The nanobody target here is the C4-type zinc ribbon domain-containing protein from candidate division WOR-3 bacterium; the sequence shown may be one domain of it. The site combines a helical surface with a short loop, and it poses a mixed chemical problem. Greasy target residues such as Phe14, Ile17, Leu21, Phe40 and Val44 sit among acidic ones, Glu6, Glu13 and Glu47, while the loop from Gly30 to Gly34 offers small residues, Phe31 and Met33. A binder has to cover the greasy part without leaving charges badly matched. The structures and the changes in binding described here all come from a prediction model; nothing has been tested at the bench. Residues are numbered sequentially along each chain.

Target sequence: MNPTLELLRALEEFDMIIRDLQRPDYKKLGFAMGKNVVLFLKSVEEEREKIRKKIDKNLLAEYDRIKKRYGERVVVQVVKDFCGGCYVKLPSGIAARCQNEILTCPHCGRFLYRIK

Starting nanobody: DVQLVESGGGLVQPGGSLRLSCAASGRTFSYRAMGWFRQAPGKEREFVVAIALGVIAGDAVSLEGRFTISRDNAKNTVYLQINSLRPEDTAVYYCASPRRLLTLFPNIPEDYAYWGQGTLVTVSS

Modelled complex:
Amino acid sequence: MNPTLELLRALEEFDMIIRDLQRPDYKKLGFAMGKNVVLFLKSVEEEREKIRKKIDKNLLAEYDRIKKRYGERVVVQVVKDFCGGCYVKLPSGIAARCQNEILTCPHCGRFLYRIK
Amino acid sequence: DVQLVESGGGLVQPGGSLRLSCAASGRTFSYRAMGWFRQAPGKEREFVVAIALGVIAGDAVSLEGRFTISRDNAKNTVYLQINSLRPEDTAVYYCASPRRLLTLFPNIPEDYAYWGQGTLVTVSS
């Protein structure tokens, strides 16, 4: 997988954890960190900023725009040539290239990845 | 996607110590939550301790502080130091990691997708 795409996927996972920890009902999730949750959130936020600094600013701006629009599922898997976010069939040129290149869905703008 | 290989198990006398190692594959090891579980004969798999981004999850009172987790990101390796070993610590010890990089439920084995084959620790008098 492209190294920058791995960073974008990691960034989304960090964003998801931060969002989940801010939910009023996080105790319903069986949270096991106990008193360490404050330290964990701080560490997640710090590492999130480090990850963002490693990503090209134009790609990061595009990530932030898509996240603002959809909230989640910014970086999605290609499944049988379909976008895993909006489920529209991808042009064959995009579906074939997204294993090696950083590409976005032409319909929804989400970043695409393929697991081999 | 992530391969885990434990080592360091063996036969130890009560009161002794062991350090278990878990070598992990992957480029994002430093972000990845890592946990240790154990399974004694005839018992269910039991959570021991986990680490994520330098934060440790585990009940030190229930384990009496005898288990210490650490990681070396340069070597893609997580360690479990077991001190003051007792016969009831006899078990197969497993290193594990969630499908995602992080988990809010480090004590729940069902949240873990990647498992090593285990390393046997035997504590006998």

## Design 1: I56S/F105P

This pair, in CDR2 and CDR3, is expected to be a weaker binder than the start. Binder Phe105 packs on target Leu29 and Gly30; Pro105 keeps only Leu29. Ser56 retains the backbone H-bond to target Asn36 that Ile56 makes. Elsewhere, binder Arg27 loses its salt bridge with target Glu6, and Leu102 loses Phe40. A likely factor is the smaller nonpolar surface at 105.

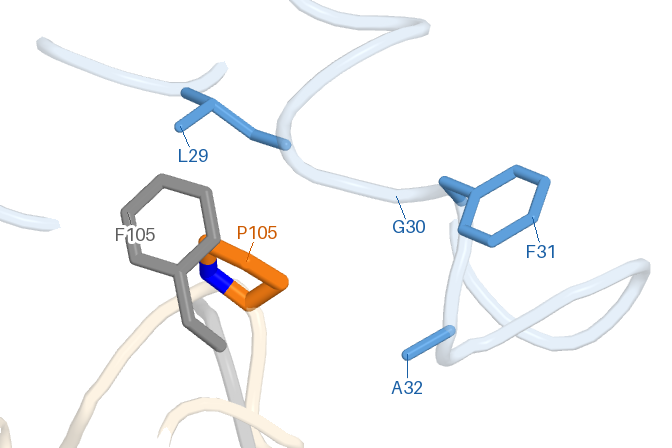
F105P near target Leu29, Gly30, Phe31 and Ala32, with the old side chain in gray, the new one in orange and target residues in blue. Each close-up shows one of several predicted models, with close polar atoms joined by dashes; the text follows the consensus of the predictions, so the two can differ.

## Design 2: Y31E/L101H

The calculation strongly disfavors this combination of a CDR1 and a CDR3 mutation. Binder Tyr31 packs on target Phe14 and Ile51 and H-bonds to Lys54; Glu31 holds no lasting contact. His101 keeps the backbone H-bond to target Glu13 but trades Ala10 for Phe14. A charged side chain probably suits the greasy patch at Phe14 and Ile51 poorly.

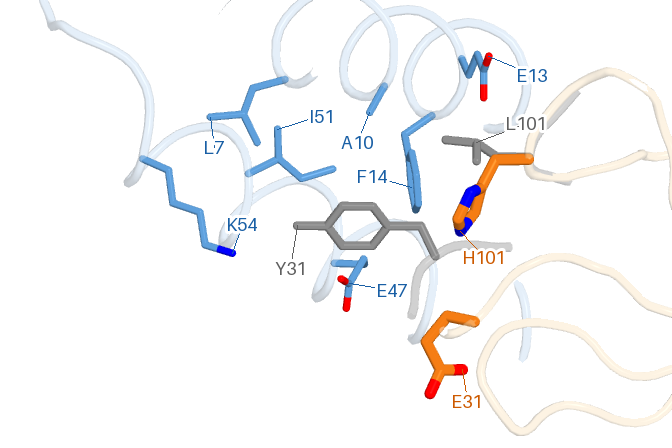
Y31E and L101H beside target Ala10, Glu13, Phe14, Glu47, Ile51 and Lys54.

## Design 3: Y31S/A52R

With Ser in CDR1 and Arg in CDR2, the design is expected to be a much weaker binder. The model places neither new side chain reliably, so their contacts can't be read. What they replace is clear: Tyr31 has its contacts with target Phe14, Ile51 and Lys54, while Ala52 only grazes Phe40. Ser is small and polar, which may leave the greasy patch poorly covered.

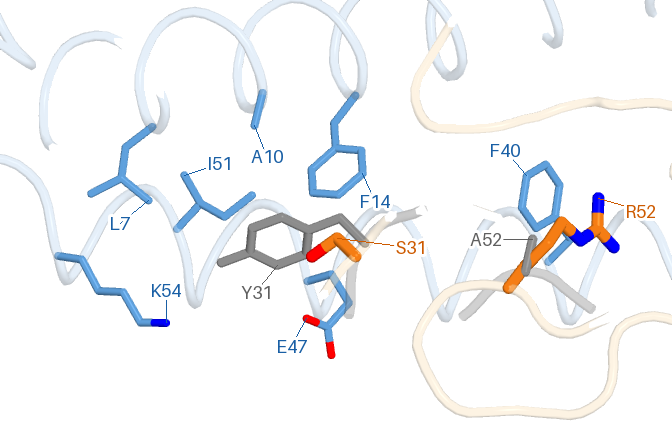
Y31S and A52R near target Phe14, Phe40, Glu47, Ile51 and Lys54.

## Design 4: V55I/L104T

Predicted binding is weaker with these CDR2 and CDR3 mutations. Ile55 still packs on target Leu39 and Phe40 but loses Asn36. Thr104 stays on Ile17 and Leu21 but no longer reaches Phe31, and neighboring binder Pro106 loses Ala32. Thr is smaller and more polar than Leu, a plausible handicap against these nonpolar target residues.

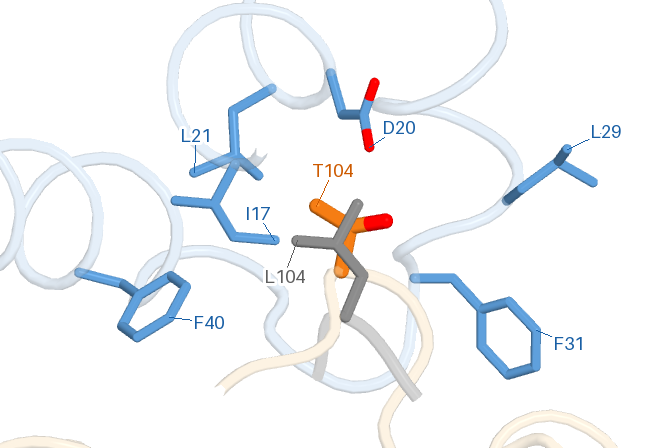
L104T near target Ile17, Leu21, Leu29 and Phe31.

## Design 5: Y31L/I56V/R100T

This triple mutation is favored by the calculation, and all three changes carry forward into the best design so far. Leu31 gives up the H-bond to target Lys54 but packs on Phe14, Glu47 and Ile51. Val56 keeps the backbone H-bond to Asn36, and Thr100 keeps Glu13 while dropping Met16. Binder Leu104 also gains Leu29. Nonpolar cover at 31 may matter more than the lost H-bond, though the three effects can't be separated.

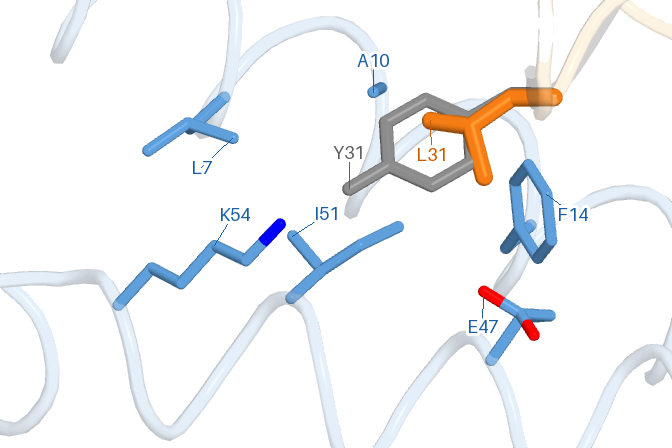
Y31L beside target Phe14, Glu47, Ile51 and Lys54.

## Design 6: R27N/L53G/L104F

Expect a much weaker binder from this set, according to the model. In the best design so far, binder Arg27 forms a salt bridge with target Glu6 and its side chain H-bonds to the backbone of Met1. Leu53 packs on Phe14, Ser43, Val44 and Glu47, and Leu104 on Ile17, Asp20, Leu21 and Leu29. None of the three replacements is placed reliably. Asn lacks Arg's charge and Gly has no side chain to pack, so lost contacts are a reasonable suspicion.

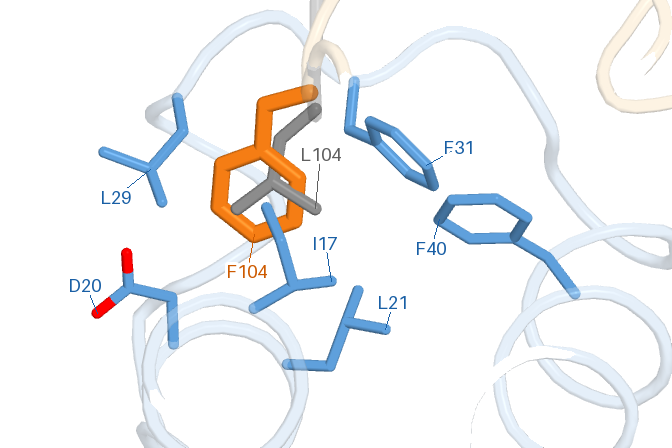
L104F near target Ile17, Asp20, Leu21, Leu29 and Phe31.

## Design 7: L31G/L101F/L104P

The calculation disfavors this trio by a wide margin, and the modelled binder shifts on the target. Gly31 makes no lasting contact where Leu31 covers Phe14, Glu47 and Ile51. Phe101 keeps the backbone H-bond to target Glu13 but swaps packing on Ala10 and Glu13 for Phe14. Pro104 keeps Ile17 and Leu21 and gains Tyr26, including a backbone H-bond, but loses Asp20 and Leu29. Losing the side chain at 31 probably contributes.

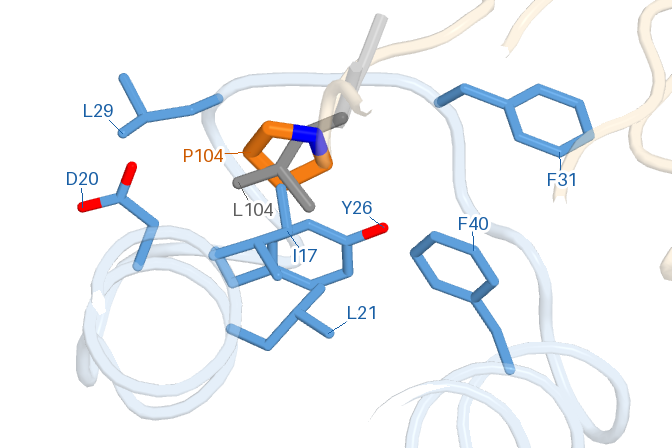
L104P near target Ile17, Leu21, Tyr26 and Leu29.

## Design 8: L102W/F105H

These two CDR3 mutations are predicted to weaken binding greatly. Trp102 keeps target Ile17 and Phe40 and adds Met33, but loses Phe14. His105 still packs on Leu29 and adds a side-chain H-bond to its backbone. Around them, binder Leu31 loses Ile51, and Leu104 loses both Ile17 and Leu21. Trp is much larger than Leu and may be crowding its neighbors.

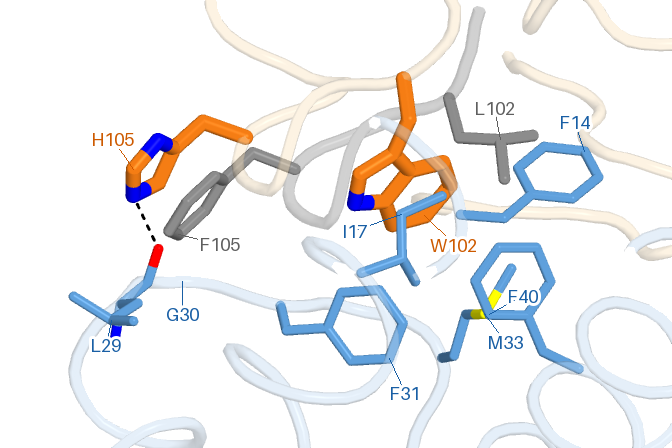
L102W and F105H near target Phe14, Ile17, Leu29, Met33 and Phe40.

## Design 9: A33L/F105R

Here the model expects a stronger binder, so Leu33 and Arg105 join the best design so far. The contacts don't show why. Neither Ala33 nor Leu33 holds a lasting target contact, and Arg105 gives up Phe105's packing on target Leu29 for a marginal touch on Ala32.

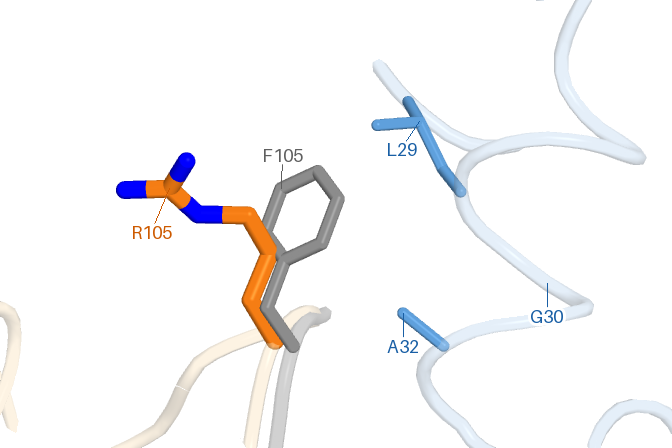
F105R near target Leu29, Gly30 and Ala32.

## Design 10: R27K/L102W

Binding is predicted to be far weaker with this pair. Lys27 keeps the positive charge of Arg27 but holds neither the salt bridge with target Glu6 nor the H-bond to the Met1 backbone. Trp102 stays on Ile17 and Phe40, trading Phe14 for Phe31. Binder Arg105 gains Leu29, but Pro106 loses Ala32 and Met33. The lost charge pairing is one likely cost; the bulk of Trp may be another.

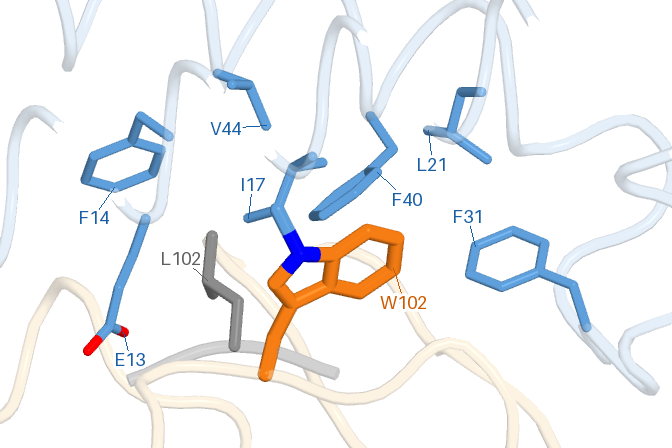
L102W near target Phe14, Ile17, Phe31 and Phe40.

## Design 11: L104F/N107F

With two Phe residues in CDR3, the design is strongly disfavored, although both make plenty of contacts. Phe104 keeps target Ile17 and Leu21, loses Met33, and adds Asp20, Leu29 and Phe31. Phe107 packs on Gly30 and Ala32, where Asn107 only brushes Ala32. The contact changes don't explain the drop.

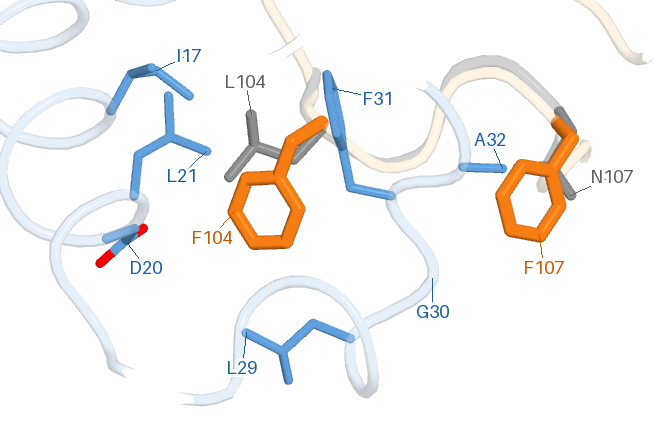
L104F and N107F near target Ile17, Leu21, Leu29, Gly30, Phe31 and Ala32.

## Design 12: L53V/T103V

The calculation favors this pair, and both Val residues are carried forward. Val53 keeps target Phe14, Ser43 and Glu47, exchanging Val44 for Phe40. Val103 makes no lasting contact, and Thr103 made only a slight one with Met33. Binder Val55 gains Met33 but loses Asn36 and Leu39. The smaller Val53 evidently still covers the greasy surface, but the contacts don't clearly account for the gain.

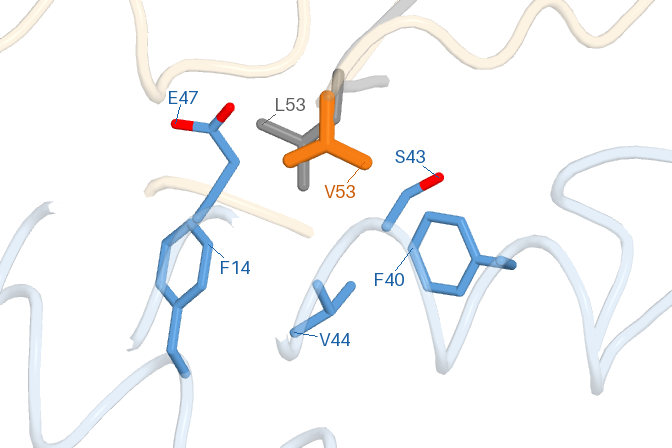
L53V near target Phe14, Phe40, Ser43, Val44 and Glu47.

## Design 13: P106K/N107I

This neighboring pair is expected to bind much more weakly, with the modelled binder shifting on the target. Pro106 packs on target Ala32 and Met33; Lys106 keeps only Met33. Ile107 touches Ala32 as lightly as Asn107 did. Binder Val53 loses Phe40, Ala57 loses Met33, and Leu104 loses its backbone-to-backbone H-bond with Ala32. A charged Lys is probably a poor match for this nonpolar contact.

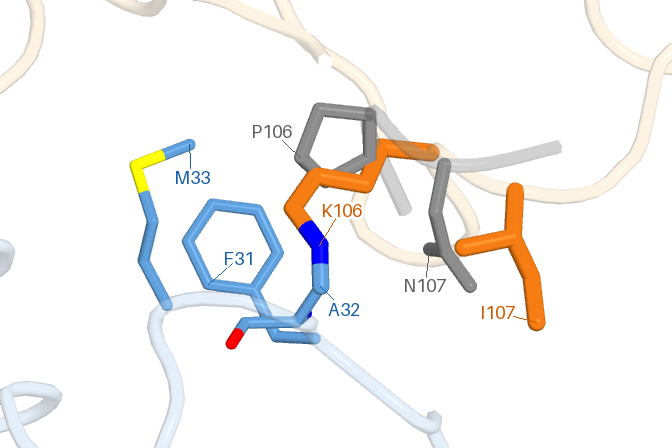
P106K and N107I near target Phe31, Ala32 and Met33.

## Design 14: A57I/P106M

Weaker binding is predicted for this combination. Ile57 keeps target Met33 and adds Ala32 and Asn36, but Met106 leaves Ala32 and Met33 for Phe40. The backbone H-bond between binder Leu104 and target Ala32 is lost again, as is Val55's contact with Met33. Bulkier side chains may disturb the fit against the loop.

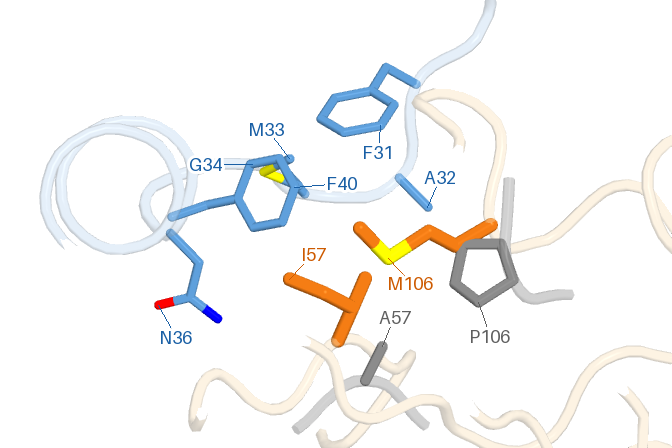
A57I and P106M near target Ala32, Met33, Asn36 and Phe40.

## Design 15: L31T/L101M

The model puts this design far below the best so far, and the binder shifts again. Thr31 holds target Phe14 and gains Glu47 but loses Ile51. Met101 reproduces every contact of Leu101: Ala10, Glu13, Phe14 and the backbone H-bond to Glu13. Arg27 loses its H-bond to the Met1 backbone, and Leu104 its H-bond with Ala32. The smaller, more polar Thr31 is a plausible contributor.

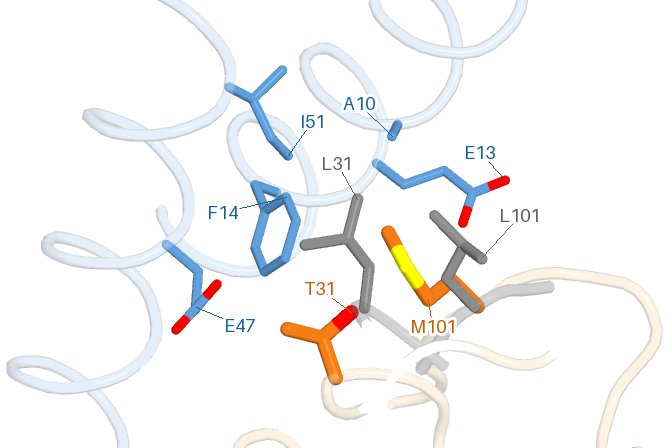
L101M and L31T near target Ala10, Glu13, Phe14, Glu47 and Ile51.

## Design 16: T28E/L33F

These CDR1 mutations are strongly disfavored. Glu28 places a negative charge close to target Glu6, where Thr28 made only a faint contact. Phe33 packs on Met33, which Leu33 barely reached. Binder Arg27 loses its H-bond to the Met1 backbone, and Val55 loses Met33. Repulsion between like charges is a likely cost, despite the added packing.

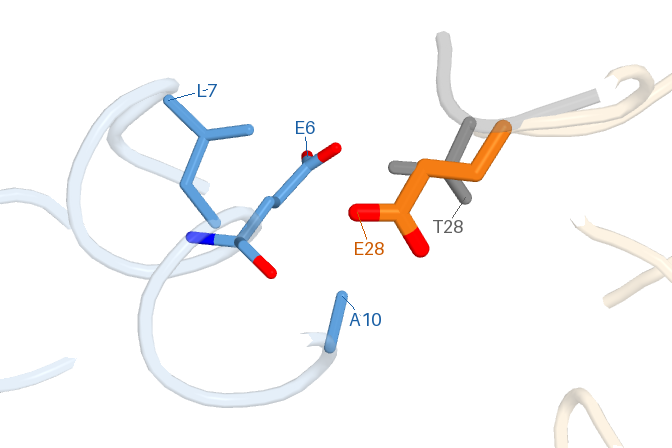
T28E near target Glu6, Leu7 and Ala10.

## The best design overall

Design 12 remains the best. It carries Y31L/A33L/L53V/I56V/R100T/T103V/F105R and is predicted to be a far stronger binder than the start.

Final nanobody: DVQLVESGGGLVQPGGSLRLSCAASGRTFSLRLMGWFRQAPGKEREFVVAIAVGVVAGDAVSLEGRFTISRDNAKNTVYLQINSLRPEDTAVYYCASPRTLLVLRPNIPEDYAYWGQGTLVTVSS

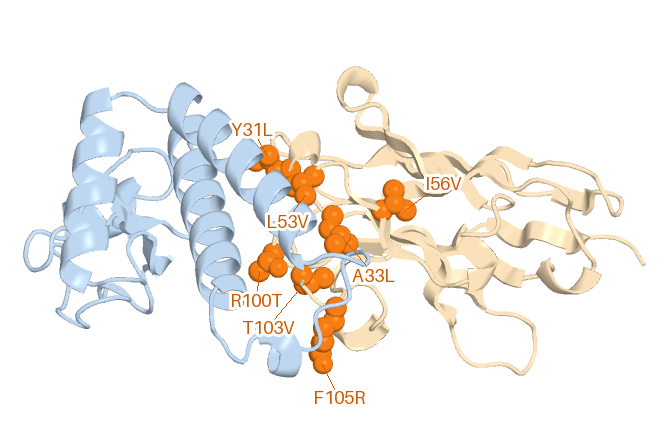
The whole final complex, with the target in pale blue, the binder in pale orange and the side chains that differ from the start as orange spheres.

## What this target wants from a binder

The predictions favor a nonpolar core with a few well-placed polar contacts. At binder position 31, Leu suits target Phe14 and Ile51; Glu, Ser, Gly and Thr all appear in disfavored designs, though always with other mutations. Val at 53 covers Phe14 and Phe40, and Gly there is a poor prospect.

In CDR3, Leu is the choice to keep at 101, 102 and 104. Leu102 meets Phe14 and Ile17, and both designs with Trp there fare badly. Leu104 meets Ile17, Leu21, Leu29 and Phe31; Thr, Phe and Pro are all disfavored in combination. Leu101 also supplies a backbone H-bond to Glu13, but its replacements always came with a change at 31, so its own weight is uncertain. Pro106 fits Ala32 and Met33, and neither Lys nor Met improves on it in the pairs tried.

Charge needs care. Arg27 pairs with target Glu6, and neither Asn nor Lys holds that contact. An acid at 28 is best avoided. Arg105 belongs to a favored pair, but its benefit is unexplained and not isolated from Leu33. Overall, the predictions favor medium-sized greasy side chains over the centre, a positive charge facing Glu6, and caution with bulk: added contacts alone don't ensure stronger predicted binding.